The binder covers a patch of a bacterial HIT family protein where helices meet loops, and where hydrophobic side chains lie among polar and charged ones. The binder itself is an 82-residue helical minibinder. All structures and binding effects described here are computed, not measured.

Target sequence: MTKEKGFLLNKKILNDTKLICDLPLCKFLLMNDSNYPWFILVPKRPNIIELFDLSKEERNQLDNEIYEVSKFINDSFKADKINIASLGNIVSQFHIHVIARFSNDKAWPEAVWGKFPSKNYNPSELKIILNKFRNFSEKFKINSI

Starting binder sequence: DDDDEDDLEALFLEFLELARKAGGASPEIMARAAQFLRIYRAAADNGDDDDFEDDDDLLARLAVLLMQLRDAVEEDAEDDDQ

Modelled complex:
Amino acid sequence: MTKEKGFLLNKKILNDTKLICDLPLCKFLLMNDSNYPWFILVPKRPNIIELFDLSKEERNQLDNEIYEVSKFINDSFKADKINIASLGNIVSQFHIHVIARFSNDKAWPEAVWGKFPSKNYNPSELKIILNKFRNFSEKFKINSI
Amino acid sequence: DDDDEDDLEALFLEFLELARKAGGASPEIMARAAQFLRIYRAAADNGDDDDFEDDDDLLARLAVLLMQLRDAVEEDAEDDDQ
């Protein structure tokens, strides 16, 4: 894990999320906002602010991880849409949002940002959501790139 | 690894508590409760139809429906404080 040396997850991301698992490139996290199944990928590399700070190999792996996460979430939750975004205006550490959207969710058809205050997961719901992903990292052949 | 039956029961007990709190409820609460019950029934009966839909997928969908129901019930209760 030499390429991960010096990586530190931003404190706001850490405080706002629950760890699902480590993927070969990213930390895979659940946003603690029960309004939506809302996930975050953070590449485990120091000093990444924008997508273009990643190497080509890292970007190829990121694409694969976004694909696997978004497809799994789509299929598991029967989402009507998946929203994928990278903003970074509040937290500059590069991260990708992957959000399951439903035509009856409370922000539909708008983006989720700034629409409603976050609500914590109930412990039993959180346990079930996290447990859904307990073996997710096994989709990847390697533990790290 | 938790027993899927225990998780299903836990979600159902939370559903019953929310239904008690709602007390009869808006059309939104009724619609979400009905959807929860349809998926719950499918999960409870699924012992005979395991190849149709993954039990973990049904649990995840129930968790989302329960979260949506809780939000609707809590917002209704906030309106009643006036």

Each variant is made from the best design so far and compared with it, and mutations carry forward only where stated. The first reference is the starting design, which cannot be placed reliably on the target.

Is Leu11 to Ile worth making in the binder? Not for binding, as no change is expected. The isoleucine, in helix 1, is modelled against the target's Ile128, but this contact brings no clear advantage.

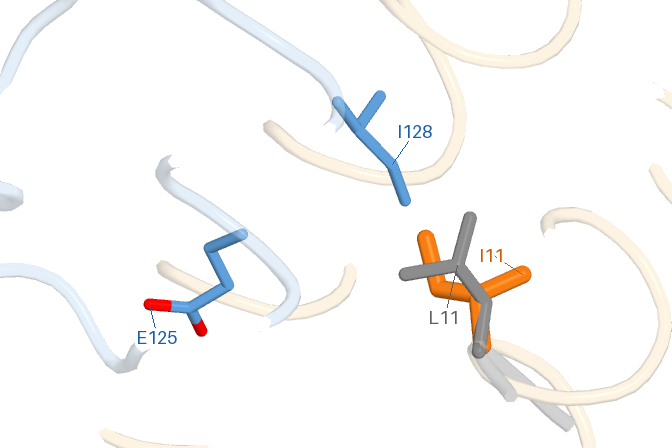
Leu11 to Ile, with the old side chain in gray, the new one in orange, and target residues Glu125 and Ile128 in blue. These views use one predicted model apiece and draw its polar contacts as dashes; the text follows the consensus of the predictions, so the two can differ.

Is Ala60 to Val a help, a hindrance or neither? A large help, by prediction, and it carries forward. Where the starting design has no dependable placement, this variant rests Val60, in helix 3, against the target's Phe77 and Lys132. Valine's extra methyl groups probably fill hydrophobic space that alanine cannot reach.

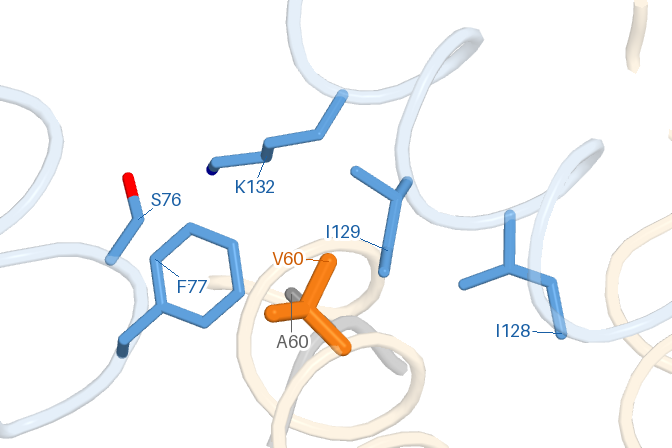
Ala60 to Val, with target residues Phe77, Ile129 and Lys132.

Would you keep or drop a variant with Asp1 to Ser and Leu66 to Phe? Keep it: predicted binding improves, and both mutations carry forward. In helix 3, Phe66 lies against the target's Glu125, which leucine only grazes. The binder's Val60 also reaches target Ile129, and its Arg70 gains a hydrogen bond to target Ser34. Position 1 makes no lasting contact in either form, so the broad ring is the likelier cause, though neither mutation is tested alone.

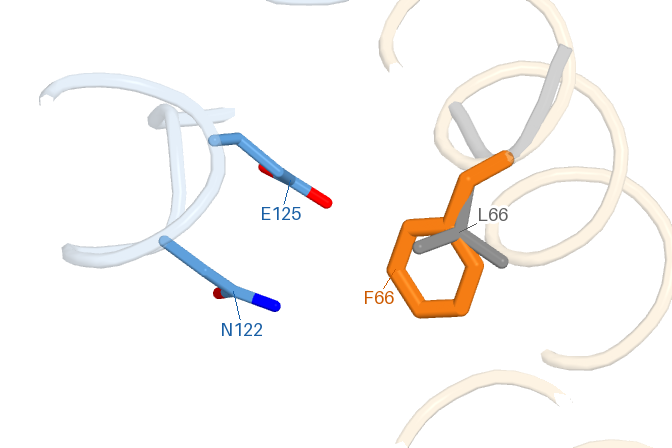
Leu66 to Phe, with target residues Asn122 and Glu125.

If we introduce Gln35 to Ser, Phe66 to Tyr and Gln68 to Leu, should the binder improve? No, expect a steep decline. Leu68, in helix 3, touches the target's Asn104 and Asp105 but cannot reproduce glutamine's hydrogen bond to Asn104. Ser35, in helix 2, loses a glancing contact with that asparagine, while Tyr66 still meets target Glu125. The missing hydrogen bond may contribute, but the effects cannot be separated.

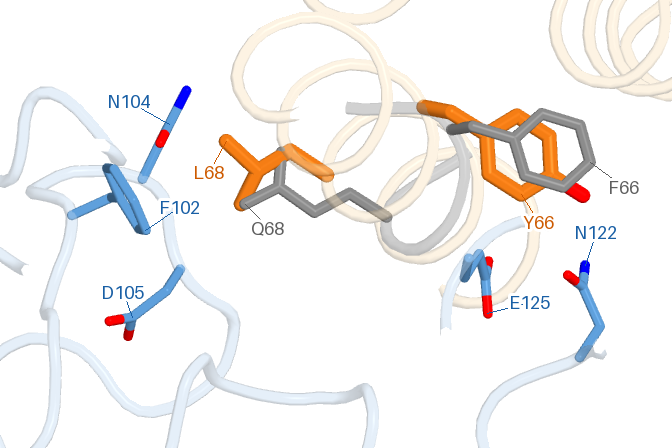
Gln68 to Leu and Phe66 to Tyr, with target residues Asn104, Asp105 and Glu125.

Should Asp54 to Trp with Met67 to Val bind worse than the best design so far? Yes, far worse in the prediction, with no reliable placement left. The binder's loop residue Asp54 normally forms a salt bridge with target Lys132, while Met67 reaches from helix 3 to target Ser34, Tyr121 and Glu125. Tryptophan lacks the charge and valine the reach, and either loss could be responsible.

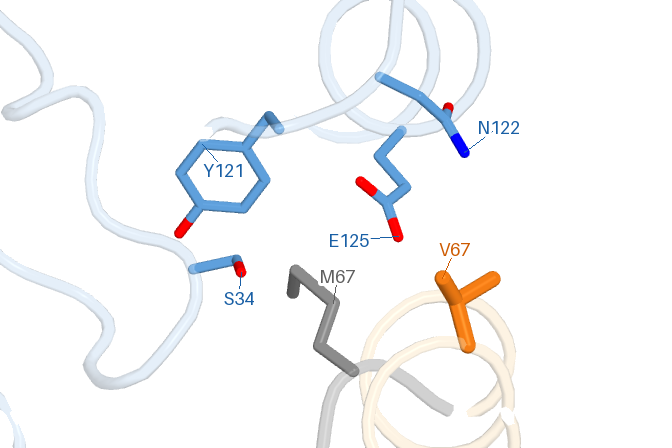
Met67 to Val, with target residues Ser34, Tyr121 and Glu125.

Is Ala63 to Val worthwhile? Probably not, as binding is predicted to fall. Alanine, in helix 3, only brushes the target's Ile128 and Ile129, whereas valine presses on both and on Glu125. However, binder Asp54 loses its salt bridge to target Lys132, and binder Arg70 its hydrogen bond to the backbone of target Asn120. The extra bulk may shift a helix that already sits close.

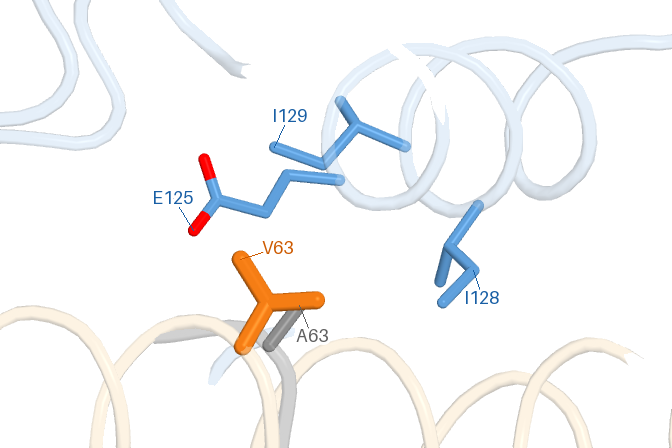
Ala63 to Val, with target residues Glu125, Ile128 and Ile129.

What is your verdict on Arg32 to His, Val60 to Ala and Phe66 to Ile together? A major hindrance is predicted, and the binder's position becomes uncertain. The variant replaces the helix 2 arginine that hydrogen-bonds to the backbone of target Asn104, the valine against target Phe77, Ile129 and Lys132, and the ring against target Glu125. Undoing the earlier gain at position 60 is a plausible part of the damage.

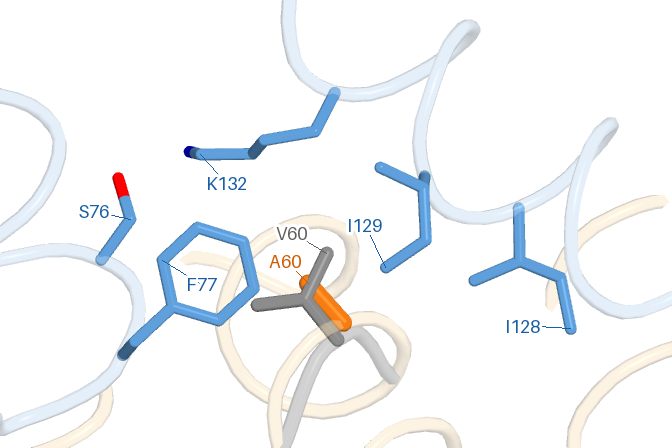
Val60 to Ala, with target residues Phe77, Ile129 and Lys132.

Would you keep Asp71 to Gly or drop it? Keep it: modelled binding improves, making this the best design so far. Aspartate, in helix 3, forms salt bridges with the target's Lys106 and Lys119, while glycine scarcely reaches Lys119, so the local contacts do not explain the gain. Binder Ala63 now settles against target Ile128, which suggests that the helix may seat better.

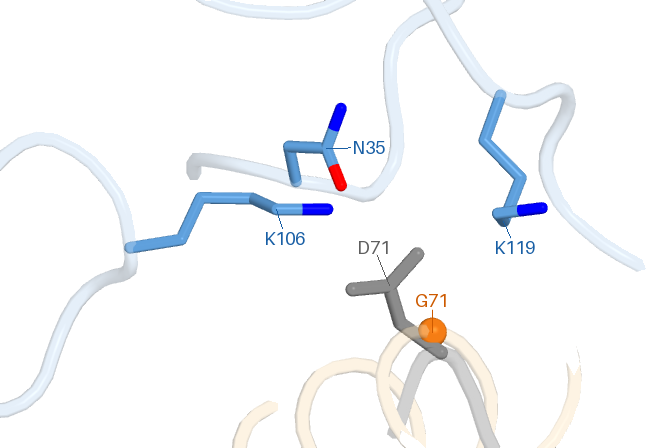
Asp71 to Gly, with target residues Asn35, Lys106 and Lys119.

Should we expect improvement from Asp56 to Glu with Arg61 to Gln? No, expect no meaningful change. Both sit in helix 3. Position 56 loses its salt bridge with target Arg134 and only skims Asn131 and Lys132. Gln61 keeps arginine's contacts with target Phe77 and Lys78 and adds a hydrogen bond to the backbone of Ser76. The changes may simply be too small to matter.

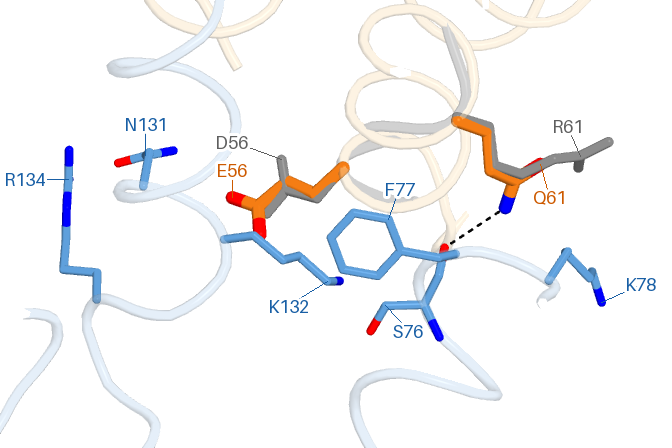
Arg61 to Gln and Asp56 to Glu, with target residues Ser76, Phe77, Lys78, Lys132 and Arg134.

Should a variant with Leu59 to Met, Ala63 to Gly and Phe66 to Leu bind worse? Yes, a large loss is predicted, and no convincing complex emerges. Before mutation, Leu59 and Ala63 both lean on target Ile128, and Phe66 on target Glu125. Reshaping this face of helix 3 probably spoils the fit, and glycine may loosen the helix, but no single mutation can be blamed.

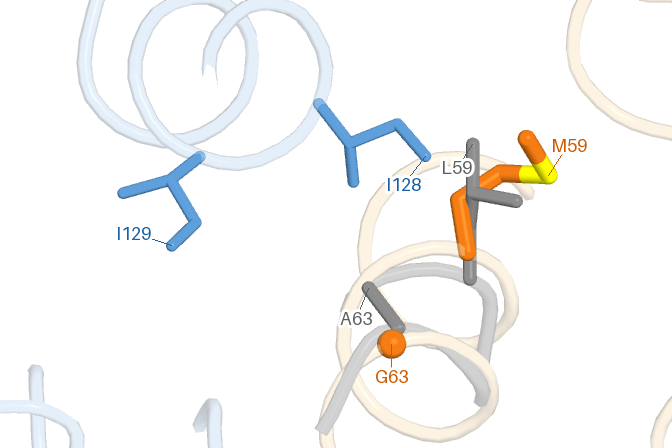
Leu59 to Met and Ala63 to Gly, with target residues Ile128 and Ile129.

Is it worth combining Gln35 to Lys, Arg61 to Gln and Phe66 to Leu? Probably not, since predicted binding declines. Position 35 loses a hydrogen bond to target Asn104, Gln61 holds target Lys78 but not Phe77, and Leu66 hardly meets target Glu125. The binder's Leu59 and Ala63 also lose their fit against target Ile128, suggesting a generally looser interface.

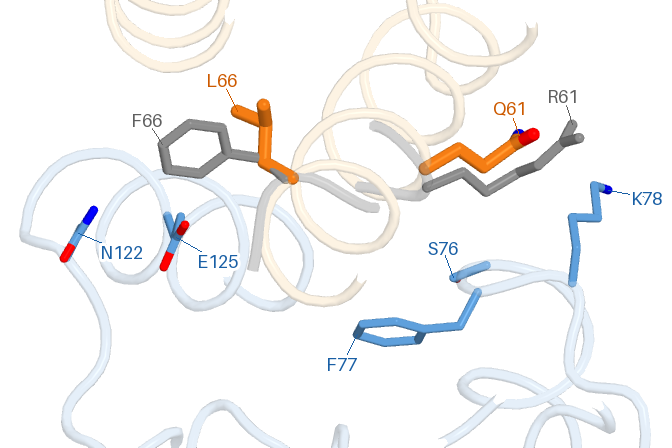
Arg61 to Gln and Phe66 to Leu, with target residues Phe77, Lys78 and Glu125.

Do Gln35 to Asn, Arg61 to Lys and Phe66 to Leu together help, hinder or do neither? They hinder predicted binding. Positions 35 and 61 lose their regular contacts, Leu66 only grazes target Glu125, and the binder's Leu59 and Ala63 again ease off target Ile128. This variant shares Leu66 with the previous one, which points toward the lost ring without proving it responsible.

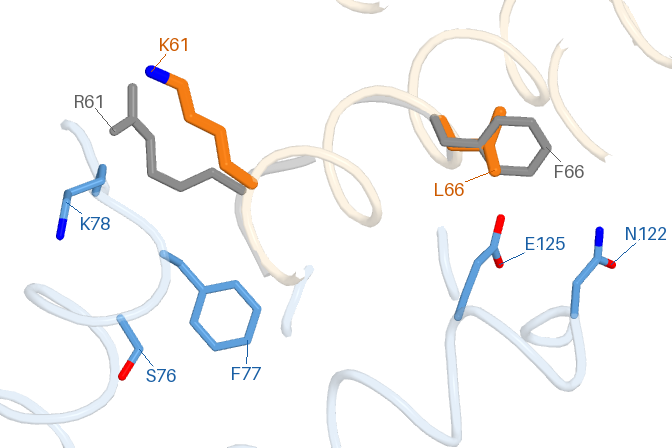
Arg61 to Lys and Phe66 to Leu, with target residues Phe77, Lys78 and Glu125.

Is Gln68 to Ala one to keep or to drop? Drop it, because computed binding suffers. Alanine loses the hydrogen bond to target Asn104, and no other contact changes. Together with the earlier leucine variant, this suggests that the position needs a polar group able to reach the target's loop.

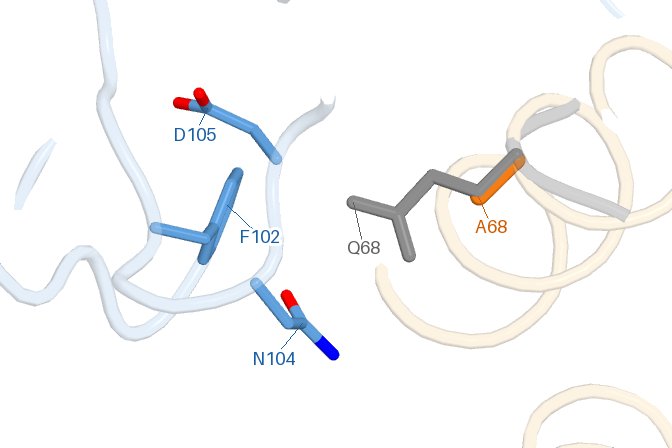
Gln68 to Ala, with target residues Phe102, Asn104 and Asp105.

If we introduce Arg32 to Ile, should the binder improve? No, expect a decline. Arginine donates a hydrogen bond to the backbone of target Asn104. The shorter, nonpolar isoleucine side chain cannot, and it finds no other partner, which probably accounts for the loss.

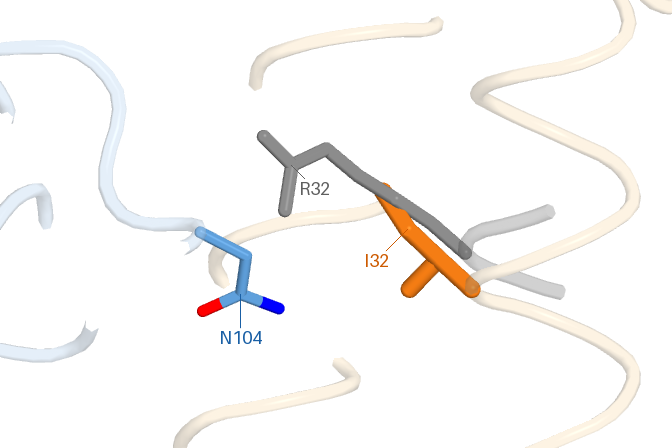
Arg32 to Ile, with target residue Asn104.

Should Arg61 to Gln alone bind worse than the best design so far? No, it is predicted to bind about as well. Glutamine preserves the contacts with target Phe77 and Lys78 and hydrogen-bonds to the backbone of Ser76. A positive charge therefore seems unnecessary here.

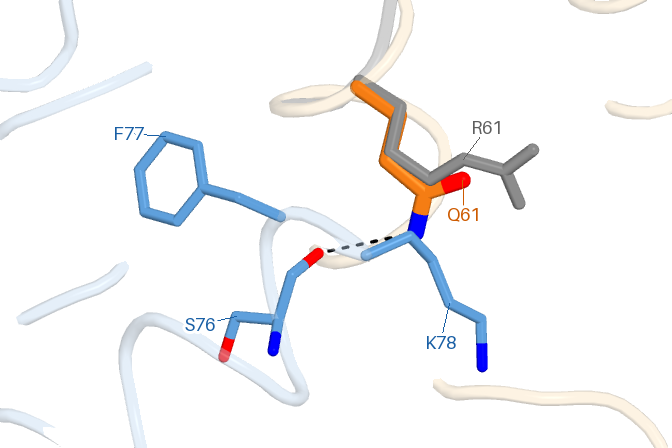
Arg61 to Gln, with target residues Ser76, Phe77 and Lys78.

Are Phe12 to Met, Leu65 to Val and Asp80 to Ala worth making together? Probably, yes. A gain in binding is predicted, and all three carry forward. Position 12 in helix 1 and positions 65 and 80 in helix 3 make no persistent target contact before or after. Binder Arg61 gains hydrogen bonds to the backbone of target Asp75 and Ser76, so the effect may be indirect, and its source is unresolved.

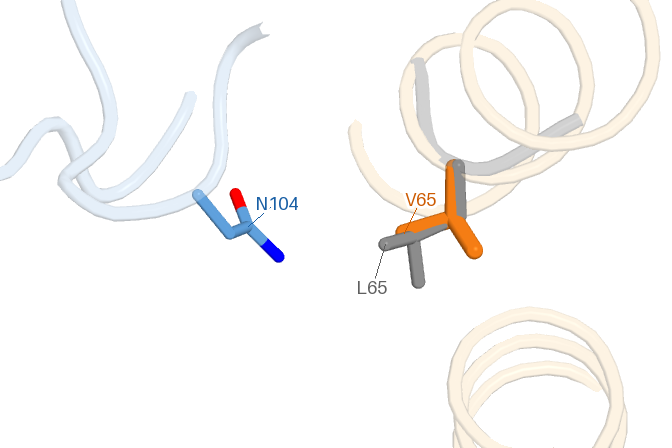
Leu65 to Val, with target residue Asn104.

Is Gly71 to Asn a help, a hindrance or neither? Neither, according to the prediction. Where glycine just brushes target Lys119, asparagine rests against it and hydrogen-bonds to the target's Ser34 and Asn35, without net benefit. Since both neutral residues fare alike, the earlier gain may owe more to removing aspartate than to glycine's small size.

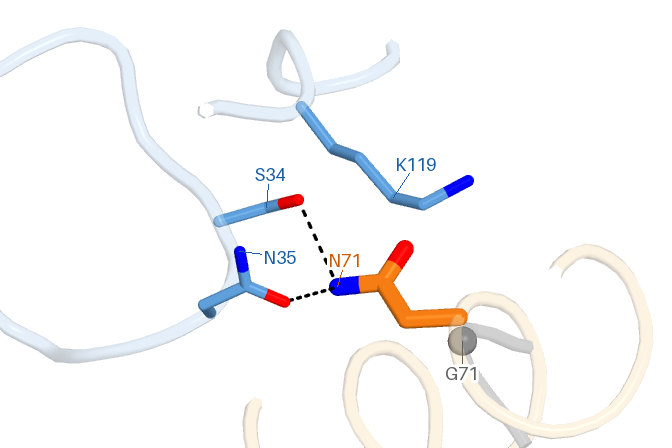
Gly71 to Asn, with target residues Ser34, Asn35 and Lys119.

Would you keep the Arg32 to Glu variant? Drop it: predicted binding falls sharply, and the binder has no dependable placement. A carboxylate cannot replace arginine as a hydrogen bond donor to the backbone of target Asn104. Reversing the charge may explain why the penalty is larger than with isoleucine.

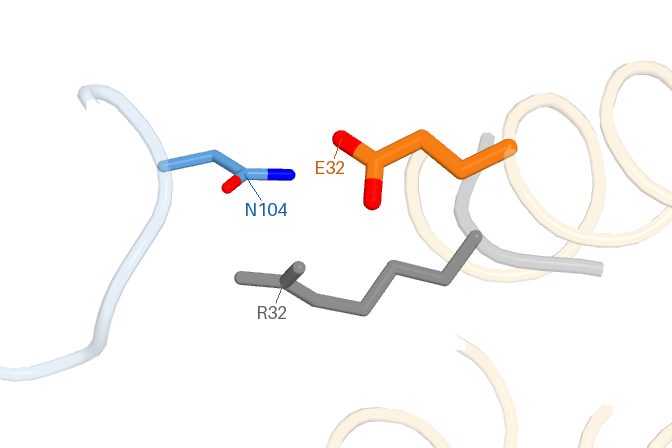
Arg32 to Glu, with target residue Asn104.

Should Asp56 to Glu on its own improve the binder? No, expect no meaningful change. Glutamate gives up aspartate's contact with target Lys132 but keeps the salt bridge to Arg134. Binder Val60 loses target Ile129, and binder Arg61 its hydrogen bonds to the target backbone, so these contacts appear dispensable in this setting.

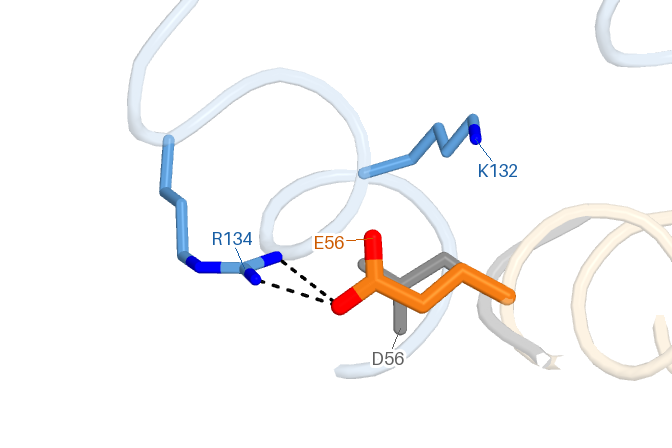
Asp56 to Glu, with target residues Lys132 and Arg134.

The best design overall carries Asp1 to Ser, Phe12 to Met, Ala60 to Val, Leu65 to Val, Leu66 to Phe, Asp71 to Gly and Asp80 to Ala. It is predicted to bind far better than the starting design, through a confidently modelled interface.

Final binder sequence: SDDDEDDLEALMLEFLELARKAGGASPEIMARAAQFLRIYRAAADNGDDDDFEDDDDLLVRLAVVFMQLRGAVEEDAEDADQ

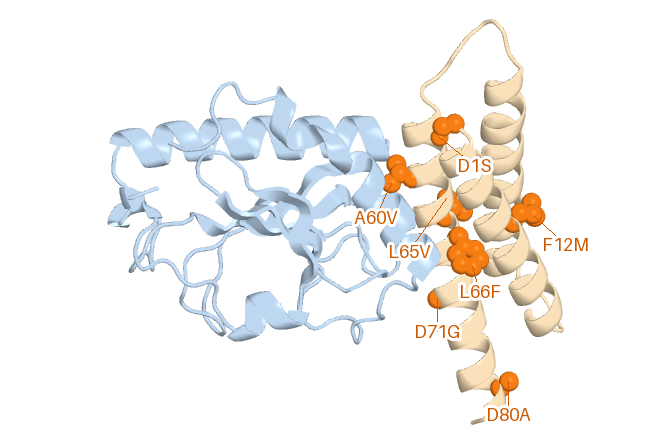
The whole final complex, with the target in pale blue, the binder in pale orange, and side chains that differ from the start as orange spheres.

The predictions favor a binder whose helix 3 lays a fitted hydrophobic face on the target's Phe77, Ile128 and Ile129 and their neighbors. Valine at binder position 60 has the clearest support, and position 63 does better with alanine than valine. Leu59, Phe66 and Met67 also look worth preserving, though they change only in combined variants. Toward the target's Asn104, the predictions favor hydrogen bonds from the binder's Arg32 and Gln68. Around this core, the binder's Asp3, Asp7, Asp54, Asp56, Asp57, Glu74 and Glu75 pair with target lysines and an arginine, yet position 71 appears better left neutral.

Binder position 56 tolerates glutamate, and position 61 tolerates glutamine. The predictions argue against shrinking position 60, enlarging position 63, making position 32 or 68 nonpolar, and especially placing a negative charge at position 32.